A binder for this site had to solve a mixed chemical problem. The target, a bacterial type I restriction endonuclease, offered a surface made largely of loops, where hydrophobic side chains lay among acids, lysines and exposed backbone groups. Covering such a surface can bury nonpolar area, but it also takes water away from polar atoms, which then need new partners. All structures and changes in binding described here came from computer predictions, not from experiments.

Target sequence: MKPEERAREEIDKLLINAGWEVVNKDEFDITSDKGIALREIVMSDNGRADYILIYRGKALGVIEAKKYGTSLSIVEEQSKRYSNKLPSYIKSYSEELHFIYESNGKEIYFRDTRDIDYRSRKVFAFHKAETLLKYIKDDSTLRNN

Starting binder, an 89-residue minibinder: MTKEEVLKNTSNVEKFVKKYIKEFKKTGKIVKKKVTLYIVAQDGEVFKYEAVIEVKREGKKIVAKAKVGDDPVSFPLPSLEKNAVLLEQ

In silico complex, binder last:
């Protein structure tokens, strides 16, 4: 099994353990009451998102998959933004996707681009969809002040 | 369409799914139809999509999906039967 494939299999397990339903784009149940991790979406700029995290029909964030067995850098690109890059068929809670994960299937790094310090931090699990939605409602500026 | 208008028409998608499956069975050819979909999301917002319905055989089953976009995502039509309305173009 190639490292890229191994990493995606492990990320799928981690997402399922956190309550997400992992689906391919040919089987998108937009009416689901579960958090949906939608695989391999071509963005409007022709880039690719490894996973888009959707809850109640709207996008919350993205996951970038990295090769299995490769350590993640905590200083990896922190200015990357997903504003207005979503394809027209994917609605979002905000103009810019704020929640960005990077994972090699073993480690998970998370950042919220609304925070004053945009640095990624290691987390031990993906957040639940309900938790990310609660974060959308919170003002991250007040949390950091 | 409003959320109330969509939800009053809960049999609409099922009616068209049956119609398109019947057409596929009669012709043996992939059915493709341009449609507008109104879908009520879990938060009550109504989403509007321009889609192509595709009905074809996948393995042993006949499958009906709505394809949206140029590099499309597909909504399985049975998943829409309680939350959407389909209008043929």
């Amino acid at each position: 099994m190639k490292p890229e494939e191994r990493a995606r299999e492990e990320i799928d397990k981690l997402l399922i353990n956190a309550g997400w339903e992992v689906v391919n784009k040919d089987e998108f149940d937009i009416t689901s009451d579960k958090g949906i991790a939608l695989r391999e979406i071509v963005m409007s700029d022709n880039g690719r998102a490894d996973y888009i995290l959707i809850y109640r029909g709207k996008a919350l964030g993205v996951i970038e998959a990295k090769k299995y067995g490769t350590s993640l850098s905590i200083v990896e690109e922190q200015s990357k933004r997903y504003s207005n890059k979503l394809p027209s068929y994917i609605k979002s809670y905000s103009e810019e996707l704020h929640f960005i994960y990077e994972s090699n299937g073993k480690e998970i790094y998370f950042r919220d681009t609304r925070d004053i310090d945009y640095r990624s931090r290691k987390v031990f699990a993906f957040h639940k969809a309900e938790t990310l939605l609660k974060y959308i409602k919170d003002d991250s500026t007040l949390r950091n002040n | 369409m409003t959320k109330e208008e969509v939800l009053k028409n809960t049999s609409n998608v099922e009616k068209f799914v049956k119609k398109y499956i019947k057409e596929f069975k009669k012709t043996g050819k992939i059915v493709k139809k341009k449609v507008t979909l109104y879908i009520v999301a879990q938060d009550g917002e109504v989403f509007k999509y321009e889609a192509v319905i595709e009905v074809k055989r996948e393995g042993k089953k006949i499958v009906a999906k709505a394809k949206v976009g140029d590099d499309p995502v597909s909504f399985p039509l049975p998943s829409l039967e309680k939350n959407a309305v389909l209008l043929e173009q």

In the starting model, the binder's fourth strand ran beside the target loop from Lys25 to Asp33, and binder Ser74 formed backbone hydrogen bonds with target Lys25 and Phe28. Other binder strands and loops reached target Lys58 and Tyr89. Every replacement below was made in the binder, and each design was compared with the reference, meaning the best design up to that point.

The first design changed isoleucine 39 to threonine and leucine 80 to glutamine, and was predicted to destabilize the complex severely. Ile39, on the first strand, had packed against target Ile30, while Leu80, in a loop, had grazed target Ile30 and Thr31. Both replacements added polarity near a hydrophobic side chain, but the new model was too uncertain to show their contacts.

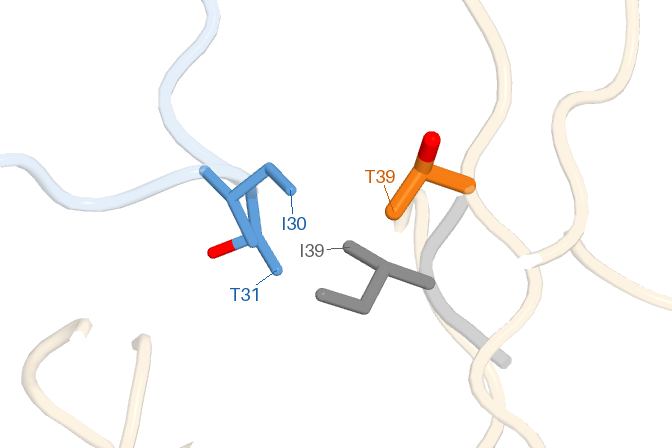
Isoleucine 39 to threonine near target Ile30 and Thr31, with the old side chain in gray, the new one in orange and target residues in blue. Dashes in these pictures mark polar contacts in a single prediction; some don't hold up in repeat predictions, and the text doesn't count them.

Changing valine 73 to isoleucine was predicted to stabilize the complex. On the fourth strand, valine had touched target Lys25, Phe28 and Tyr89; isoleucine kept only the aromatic partners, and binder Tyr49 stopped packing on target Tyr89. The extra carbon probably filled the space beside the rings better while preserving the branched shape that suits a strand. This design became the reference.

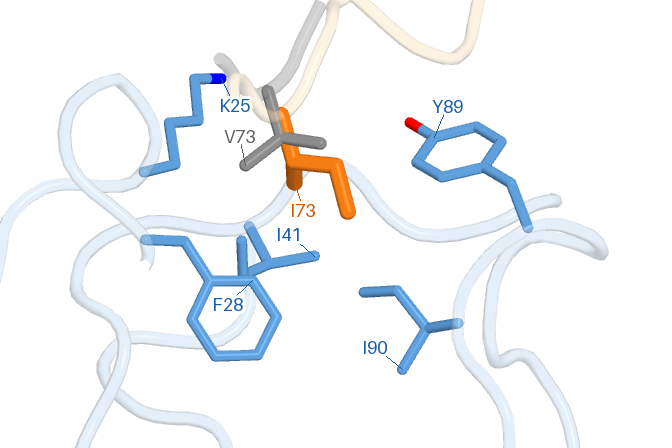
Valine 73 to isoleucine among target Lys25, Phe28, Ile41, Tyr89 and Ile90.

Phenylalanine 47 to tyrosine brought a large predicted destabilization. From the second strand, phenylalanine had contacted target Ile30, Gly57, Lys58 and Lys91, whereas tyrosine retained only Ile30 and Lys91. The added hydroxyl may have made the ring too long for its space.

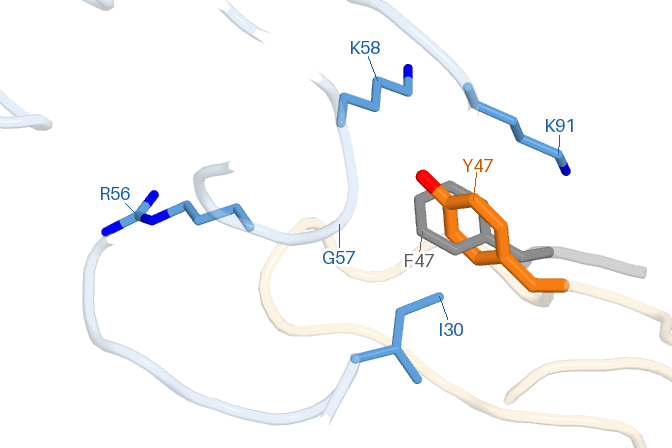
Phenylalanine 47 to tyrosine beside target Ile30, Gly57, Lys58 and Lys91.

The next design combined aspartate 71 to phenylalanine with serine 74 to isoleucine, and was predicted to destabilize the complex. The new ring at loop position 71 packed on target Val42 and Tyr89, but the salt bridge to target Lys25 and a backbone hydrogen bond to Tyr89 disappeared. Ile74 lacked serine's backbone bond to target Phe28. Hydrophobic bulk apparently did not repay these polar losses, though either replacement could have been responsible.

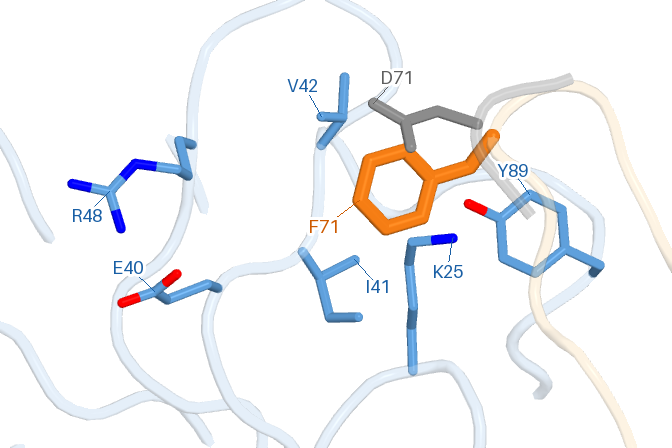
Aspartate 71 to phenylalanine near target Lys25, Val42 and Tyr89.

Proline 72 to glutamate was also predicted to be destabilizing. This loop proline had only brushed target Lys25. Glutamate formed a salt bridge with that lysine and packed on target Tyr89, but binder Asp71 lost its own bridge and its contacts with target Val42 and Tyr89. The new acid seemed to displace its neighbor, and the loop may also have missed proline's rigidity.

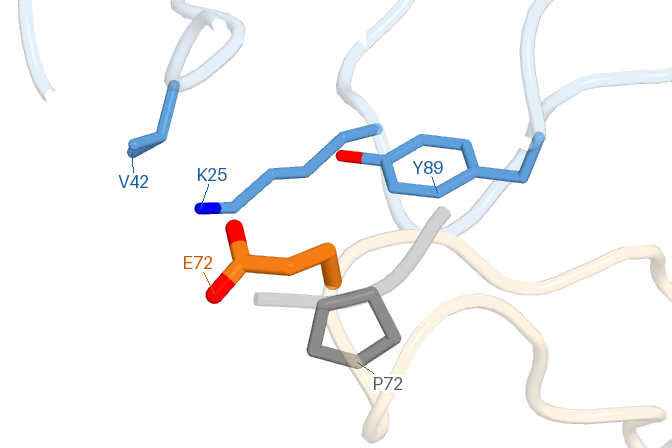
Proline 72 to glutamate near target Lys25, Val42 and Tyr89.

Together, phenylalanine 75 to tyrosine and leucine 80 to phenylalanine were predicted to destabilize the complex greatly. Phe75, on the fourth strand, had rested on target Phe28 and Ile30, with Leu80 at the edge of the interface. Crowding by the larger side chains was plausible, but no reliable binding arrangement emerged to support that explanation.

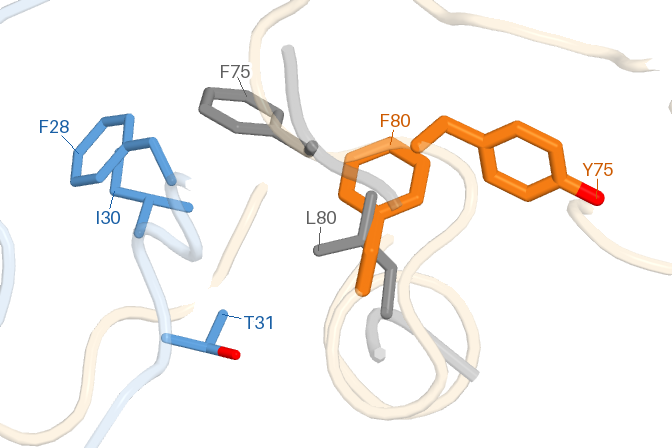
Phenylalanine 75 to tyrosine and leucine 80 to phenylalanine near target Phe28, Ile30 and Thr31.

Shortening glutamine 42 to asparagine gave a much less stable predicted complex. This loop glutamine had hydrogen-bonded to the backbone of target Thr31 and packed on Ser32, Asp33 and Arg56. Asparagine bonded to the backbones of both Thr31 and Ser32 but no longer reached Arg56, and binder Tyr49, Pro76 and Ser79 lost contacts. The shorter amide may have satisfied its partners only by shifting the rest of the binder.

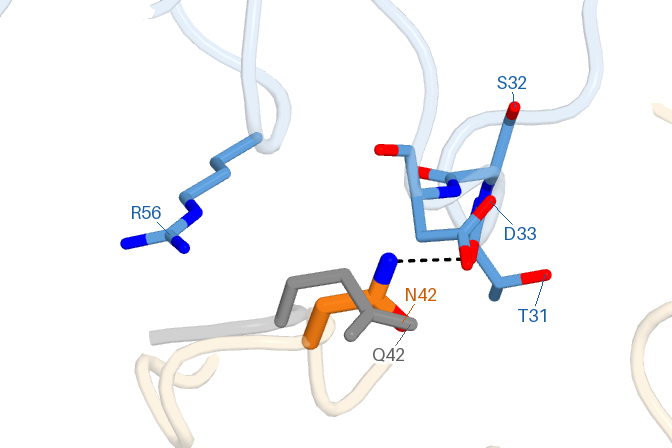
Glutamine 42 to asparagine beside target Thr31, Ser32, Asp33 and Arg56.

With proline 76 changed to arginine, the prediction was again strong destabilization. Proline, on the fourth strand, had packed on target Glu27. Arginine found no lasting partner despite that nearby acid, and binder Ser79 lost its backbone bond to target Thr31. Proline's compact shape probably mattered more than a possible charge pair.

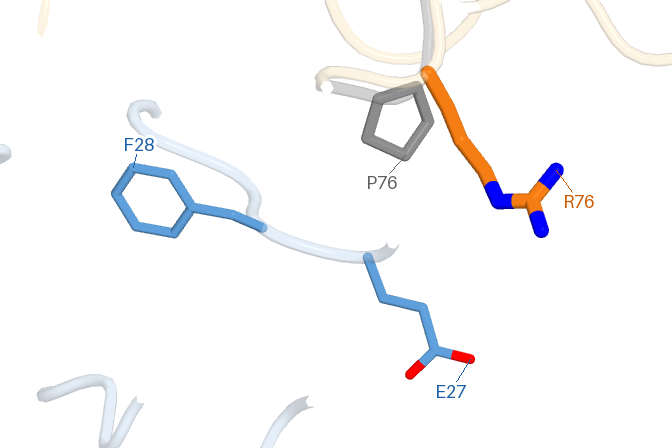
Proline 76 to arginine near target Glu27 and Phe28.

Alanine 41 to methionine, together with asparagine 83 to histidine, was predicted to stabilize the complex. Alanine, on the first strand, had scarcely reached target Arg56; the long, flexible methionine packed on target Ile30, which binder Ile39 now left. His83, in a loop, touched target Thr31 as asparagine had, and binder Gln42 traded packing on target Ser32 and Asp33 for a hydrogen bond to the Ser32 backbone. Neither replacement was tested alone, and both joined Ile73 in the new reference.

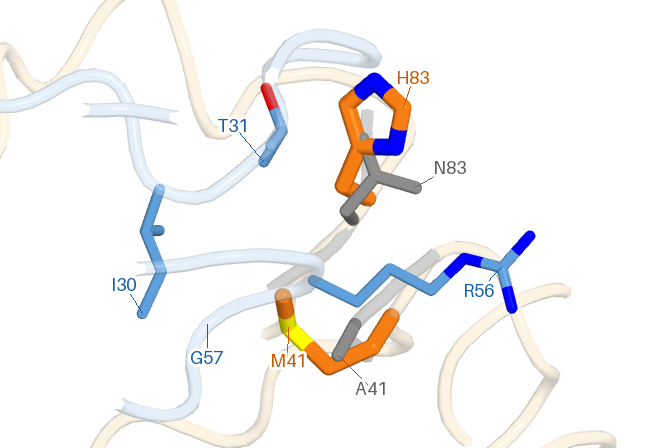
Alanine 41 to methionine and asparagine 83 to histidine near target Ile30, Thr31, Arg56 and Gly57.

Replacing glutamate 45 with valine was predicted to destabilize the complex. The glutamate, on the second strand, had formed a salt bridge with target Lys58. Short, uncharged valine made no steady contact, and binder Gln42 lost target Arg56, suggesting that the bridge helped hold this edge together.

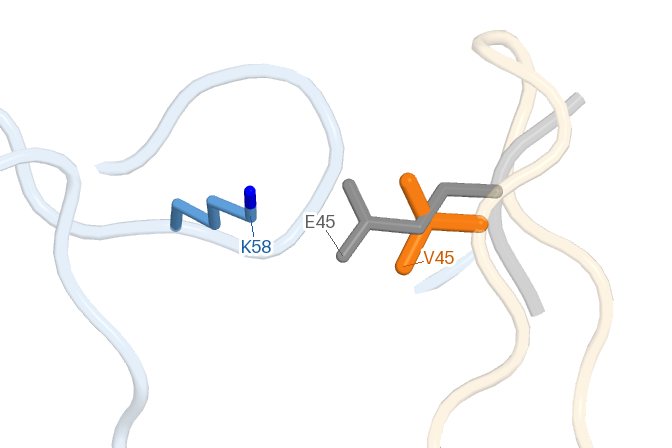
Glutamate 45 to valine near target Lys58.

A large predicted destabilization followed glutamine 42 to glutamate paired with phenylalanine 75 to valine. Glu42 lost the hydrogen bonds to the target backbone and placed a negative charge beside target Asp33. Val75 gave up target Ile30 and hardly reached Phe28. Charge repulsion and lost packing were both plausible causes.

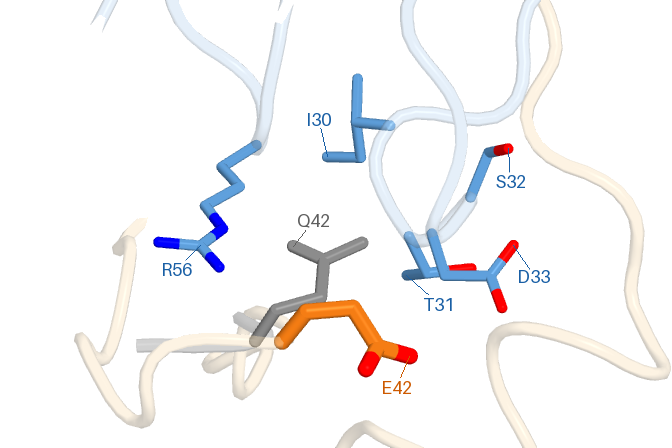
Glutamine 42 to glutamate near target Thr31, Ser32, Asp33 and Arg56.

Aspartate 70 to glutamate left the predicted stability essentially unchanged. Either acid at this loop position made only glancing contact with target Tyr89, so the extra length apparently had little to act on.

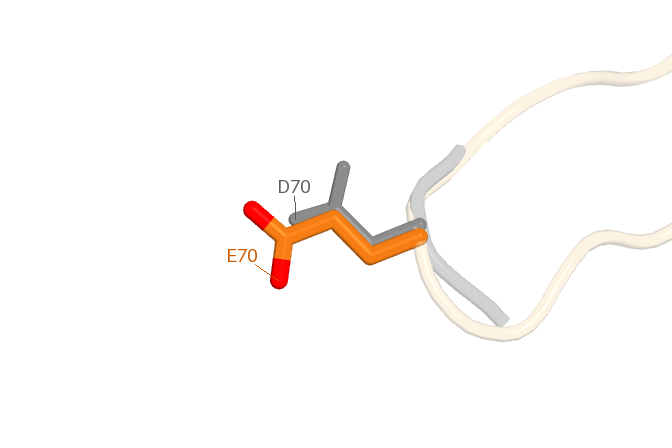
Aspartate 70 to glutamate, with no target residue near enough to be drawn.

When glutamate 45 to aspartate accompanied aspartate 70 to asparagine, the predicted complex was destabilized. Asp45 kept the salt bridge to target Lys58, while Asn70 lost the faint contact with target Tyr89. Binder Gln42 again lost target Arg56, as it had with valine at 45. Glutamate's length might therefore have mattered alongside its charge, although the second replacement left this uncertain.

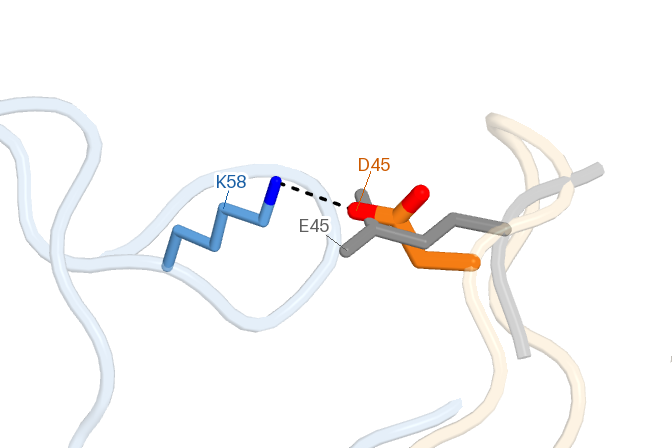
Glutamate 45 to aspartate beside target Lys58.

Phenylalanine 75 to leucine, on its own, was predicted to destabilize the complex sharply. Leucine still packed on target Ile30 but lost Phe28, and hydrogen bonds from binder Lys65, Asp71 and Ser74 vanished as well. Hydrophobicity alone seemed insufficient: the flat ring probably helped seat the whole strand against the target loop.

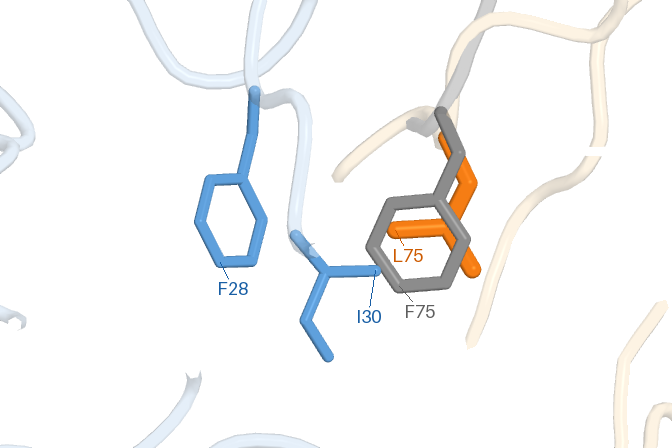
Phenylalanine 75 to leucine beside target Phe28 and Ile30.

Combining phenylalanine 47 to glutamate with proline 76 to serine was predicted to be highly destabilizing. In this reference, Phe47 packed on target Gly57, Lys58 and Lys91. Glutamate kept only Lys91 and formed no salt bridge, while binder Glu45 lost its bridge to Lys58. Ser76 exchanged target Glu27 for packing on Asp29 and a backbone bond with Phe28, which apparently could not offset the losses.

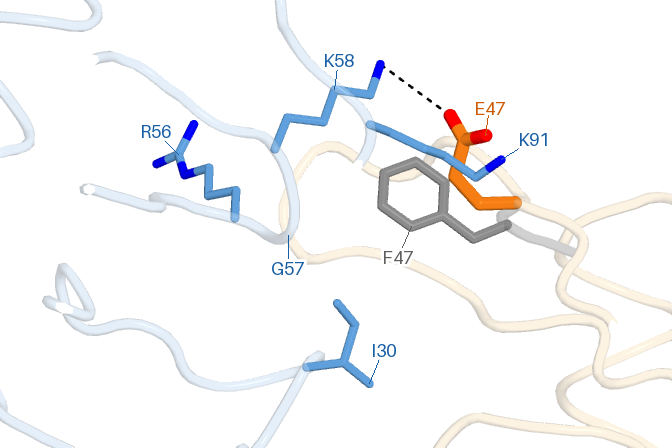
Phenylalanine 47 to glutamate near target Gly57, Lys58 and Lys91.

Valine 68 to serine with proline 72 to tyrosine also produced a far less stable predicted complex. Val68, on the third strand, had packed on target Tyr89, which serine only grazed. Tyr72 packed on that ring instead, but binder Asp71 lost its backbone bond to it. Both designs lacking Pro72 thus disturbed Asp71, consistent with proline shaping the loop, although the loss of Val68 may have contributed here.

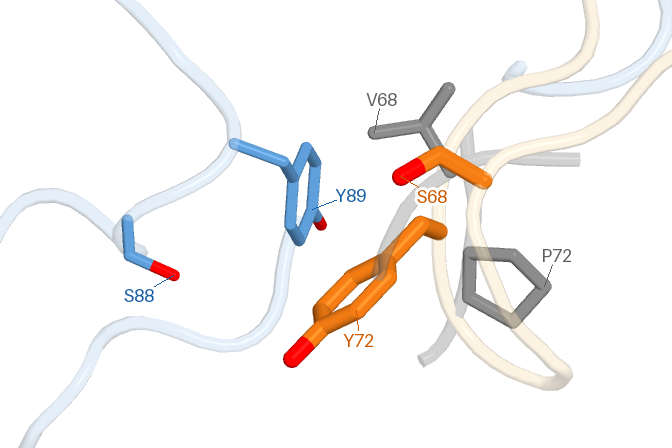
Valine 68 to serine and proline 72 to tyrosine near target Ser88 and Tyr89.

Aspartate 71 to isoleucine, combined with a return of isoleucine 73 to valine, was predicted to destabilize the complex substantially. Ile71 packed on target Lys25 and Tyr89 but lacked the salt bridge and backbone bond. Ile73 had by now contacted target Phe28, Tyr89 and Ile90, whereas valine held none steadily. This agreed with the earlier preference for isoleucine, though the two effects could not be separated.

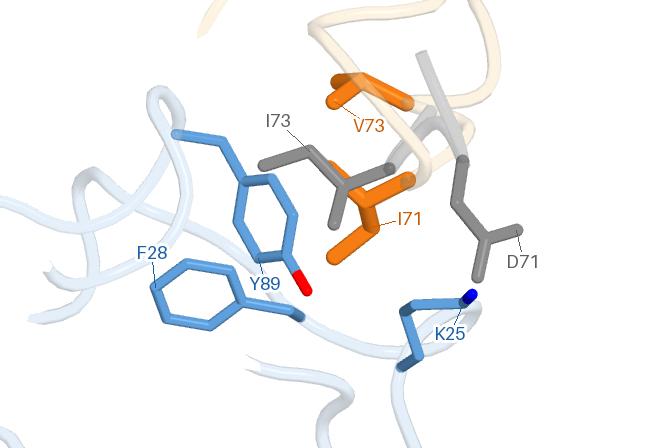
Aspartate 71 to isoleucine and isoleucine 73 to valine near target Lys25, Phe28 and Tyr89, with the old binder superimposed on the new pose.

Phenylalanine 47 to histidine was predicted to neither stabilize nor destabilize the complex appreciably. Histidine preserved the packing on target Gly57, Lys58 and Lys91, and binder Lys48 gained a backbone bond to Lys91 while Gln42 lost its bond to target Ser32. Considered with tyrosine and glutamate, this suggested that a compact, flat ring mattered more here than hydrophobicity. The reference kept phenylalanine.

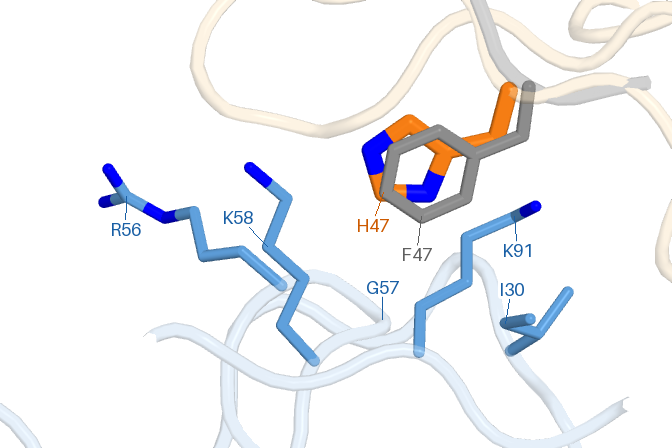
Phenylalanine 47 to histidine beside target Gly57, Lys58 and Lys91.

Glutamine 42 to alanine with histidine 83 to phenylalanine was predicted to destabilize the complex. Alanine touched target Asp33 but lost Arg56 and the hydrogen bonds to the target backbone, while Phe83 kept the packing on target Thr31. The missing amide was a plausible cause, but the contacts did not explain why this pair cost less than asparagine at 42 had against an earlier reference.

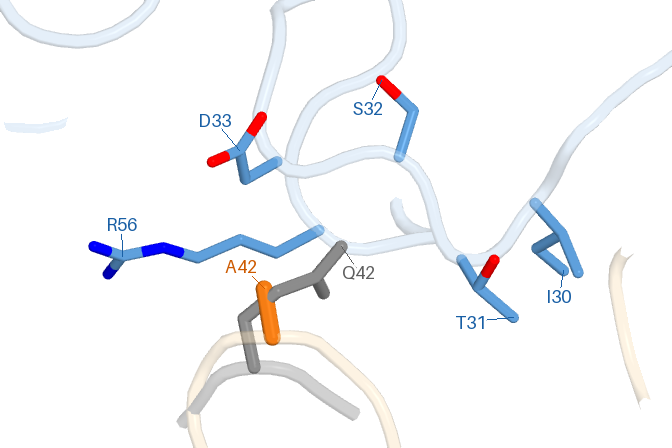
Glutamine 42 to alanine near target Thr31, Ser32, Asp33 and Arg56.

The best design overall carried valine 73 to isoleucine, alanine 41 to methionine and asparagine 83 to histidine. Its interface was modelled with confidence, and its complex was predicted to be far more stable than the starting one.

Final binder: MTKEEVLKNTSNVEKFVKKYIKEFKKTGKIVKKKVTLYIVMQDGEVFKYEAVIEVKREGKKIVAKAKVGDDPISFPLPSLEKHAVLLEQ

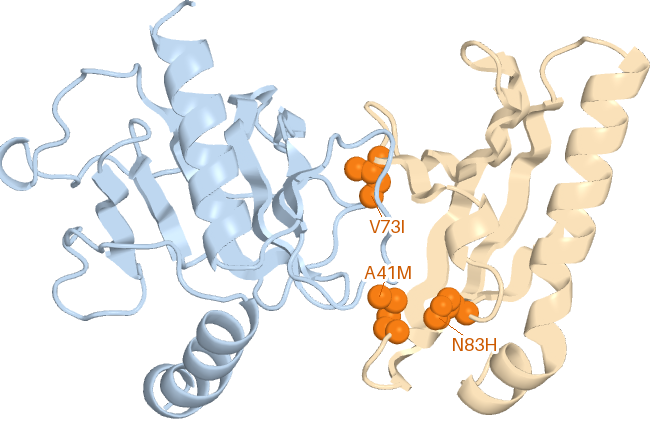
The whole final complex, with the target in pale blue, the binder in pale orange and side chains that differ from the start as orange spheres.

For this target, the predictions favored closely fitted hydrophobic packing along the binder's fourth strand: isoleucine at 73 against target Phe28, Tyr89 and Ile90, and phenylalanine at 75 against target Phe28 and Ile30. They favored a compact ring at binder position 47, either phenylalanine or histidine, and proline at 72 and 76. Methionine at 41 and histidine at 83, covering target Ile30 and Thr31, were supported only as a pair.

Around that packing, the predictions favored polar groups with the reach to meet their partners: binder Gln42 for the backbone of target Thr31 and Ser32, and binder Glu45 for target Lys58. Binder Asp71, facing target Lys25, and the backbone pairing at binder Ser74 also appeared worth keeping, on evidence from combined replacements. The changes to avoid were tyrosine at 47, loss of the ring at 75, shorter side chains at 42 and 45, and charged residues in place of the prolines, since even a new salt bridge was predicted to destabilize the complex when it came at the expense of existing contacts.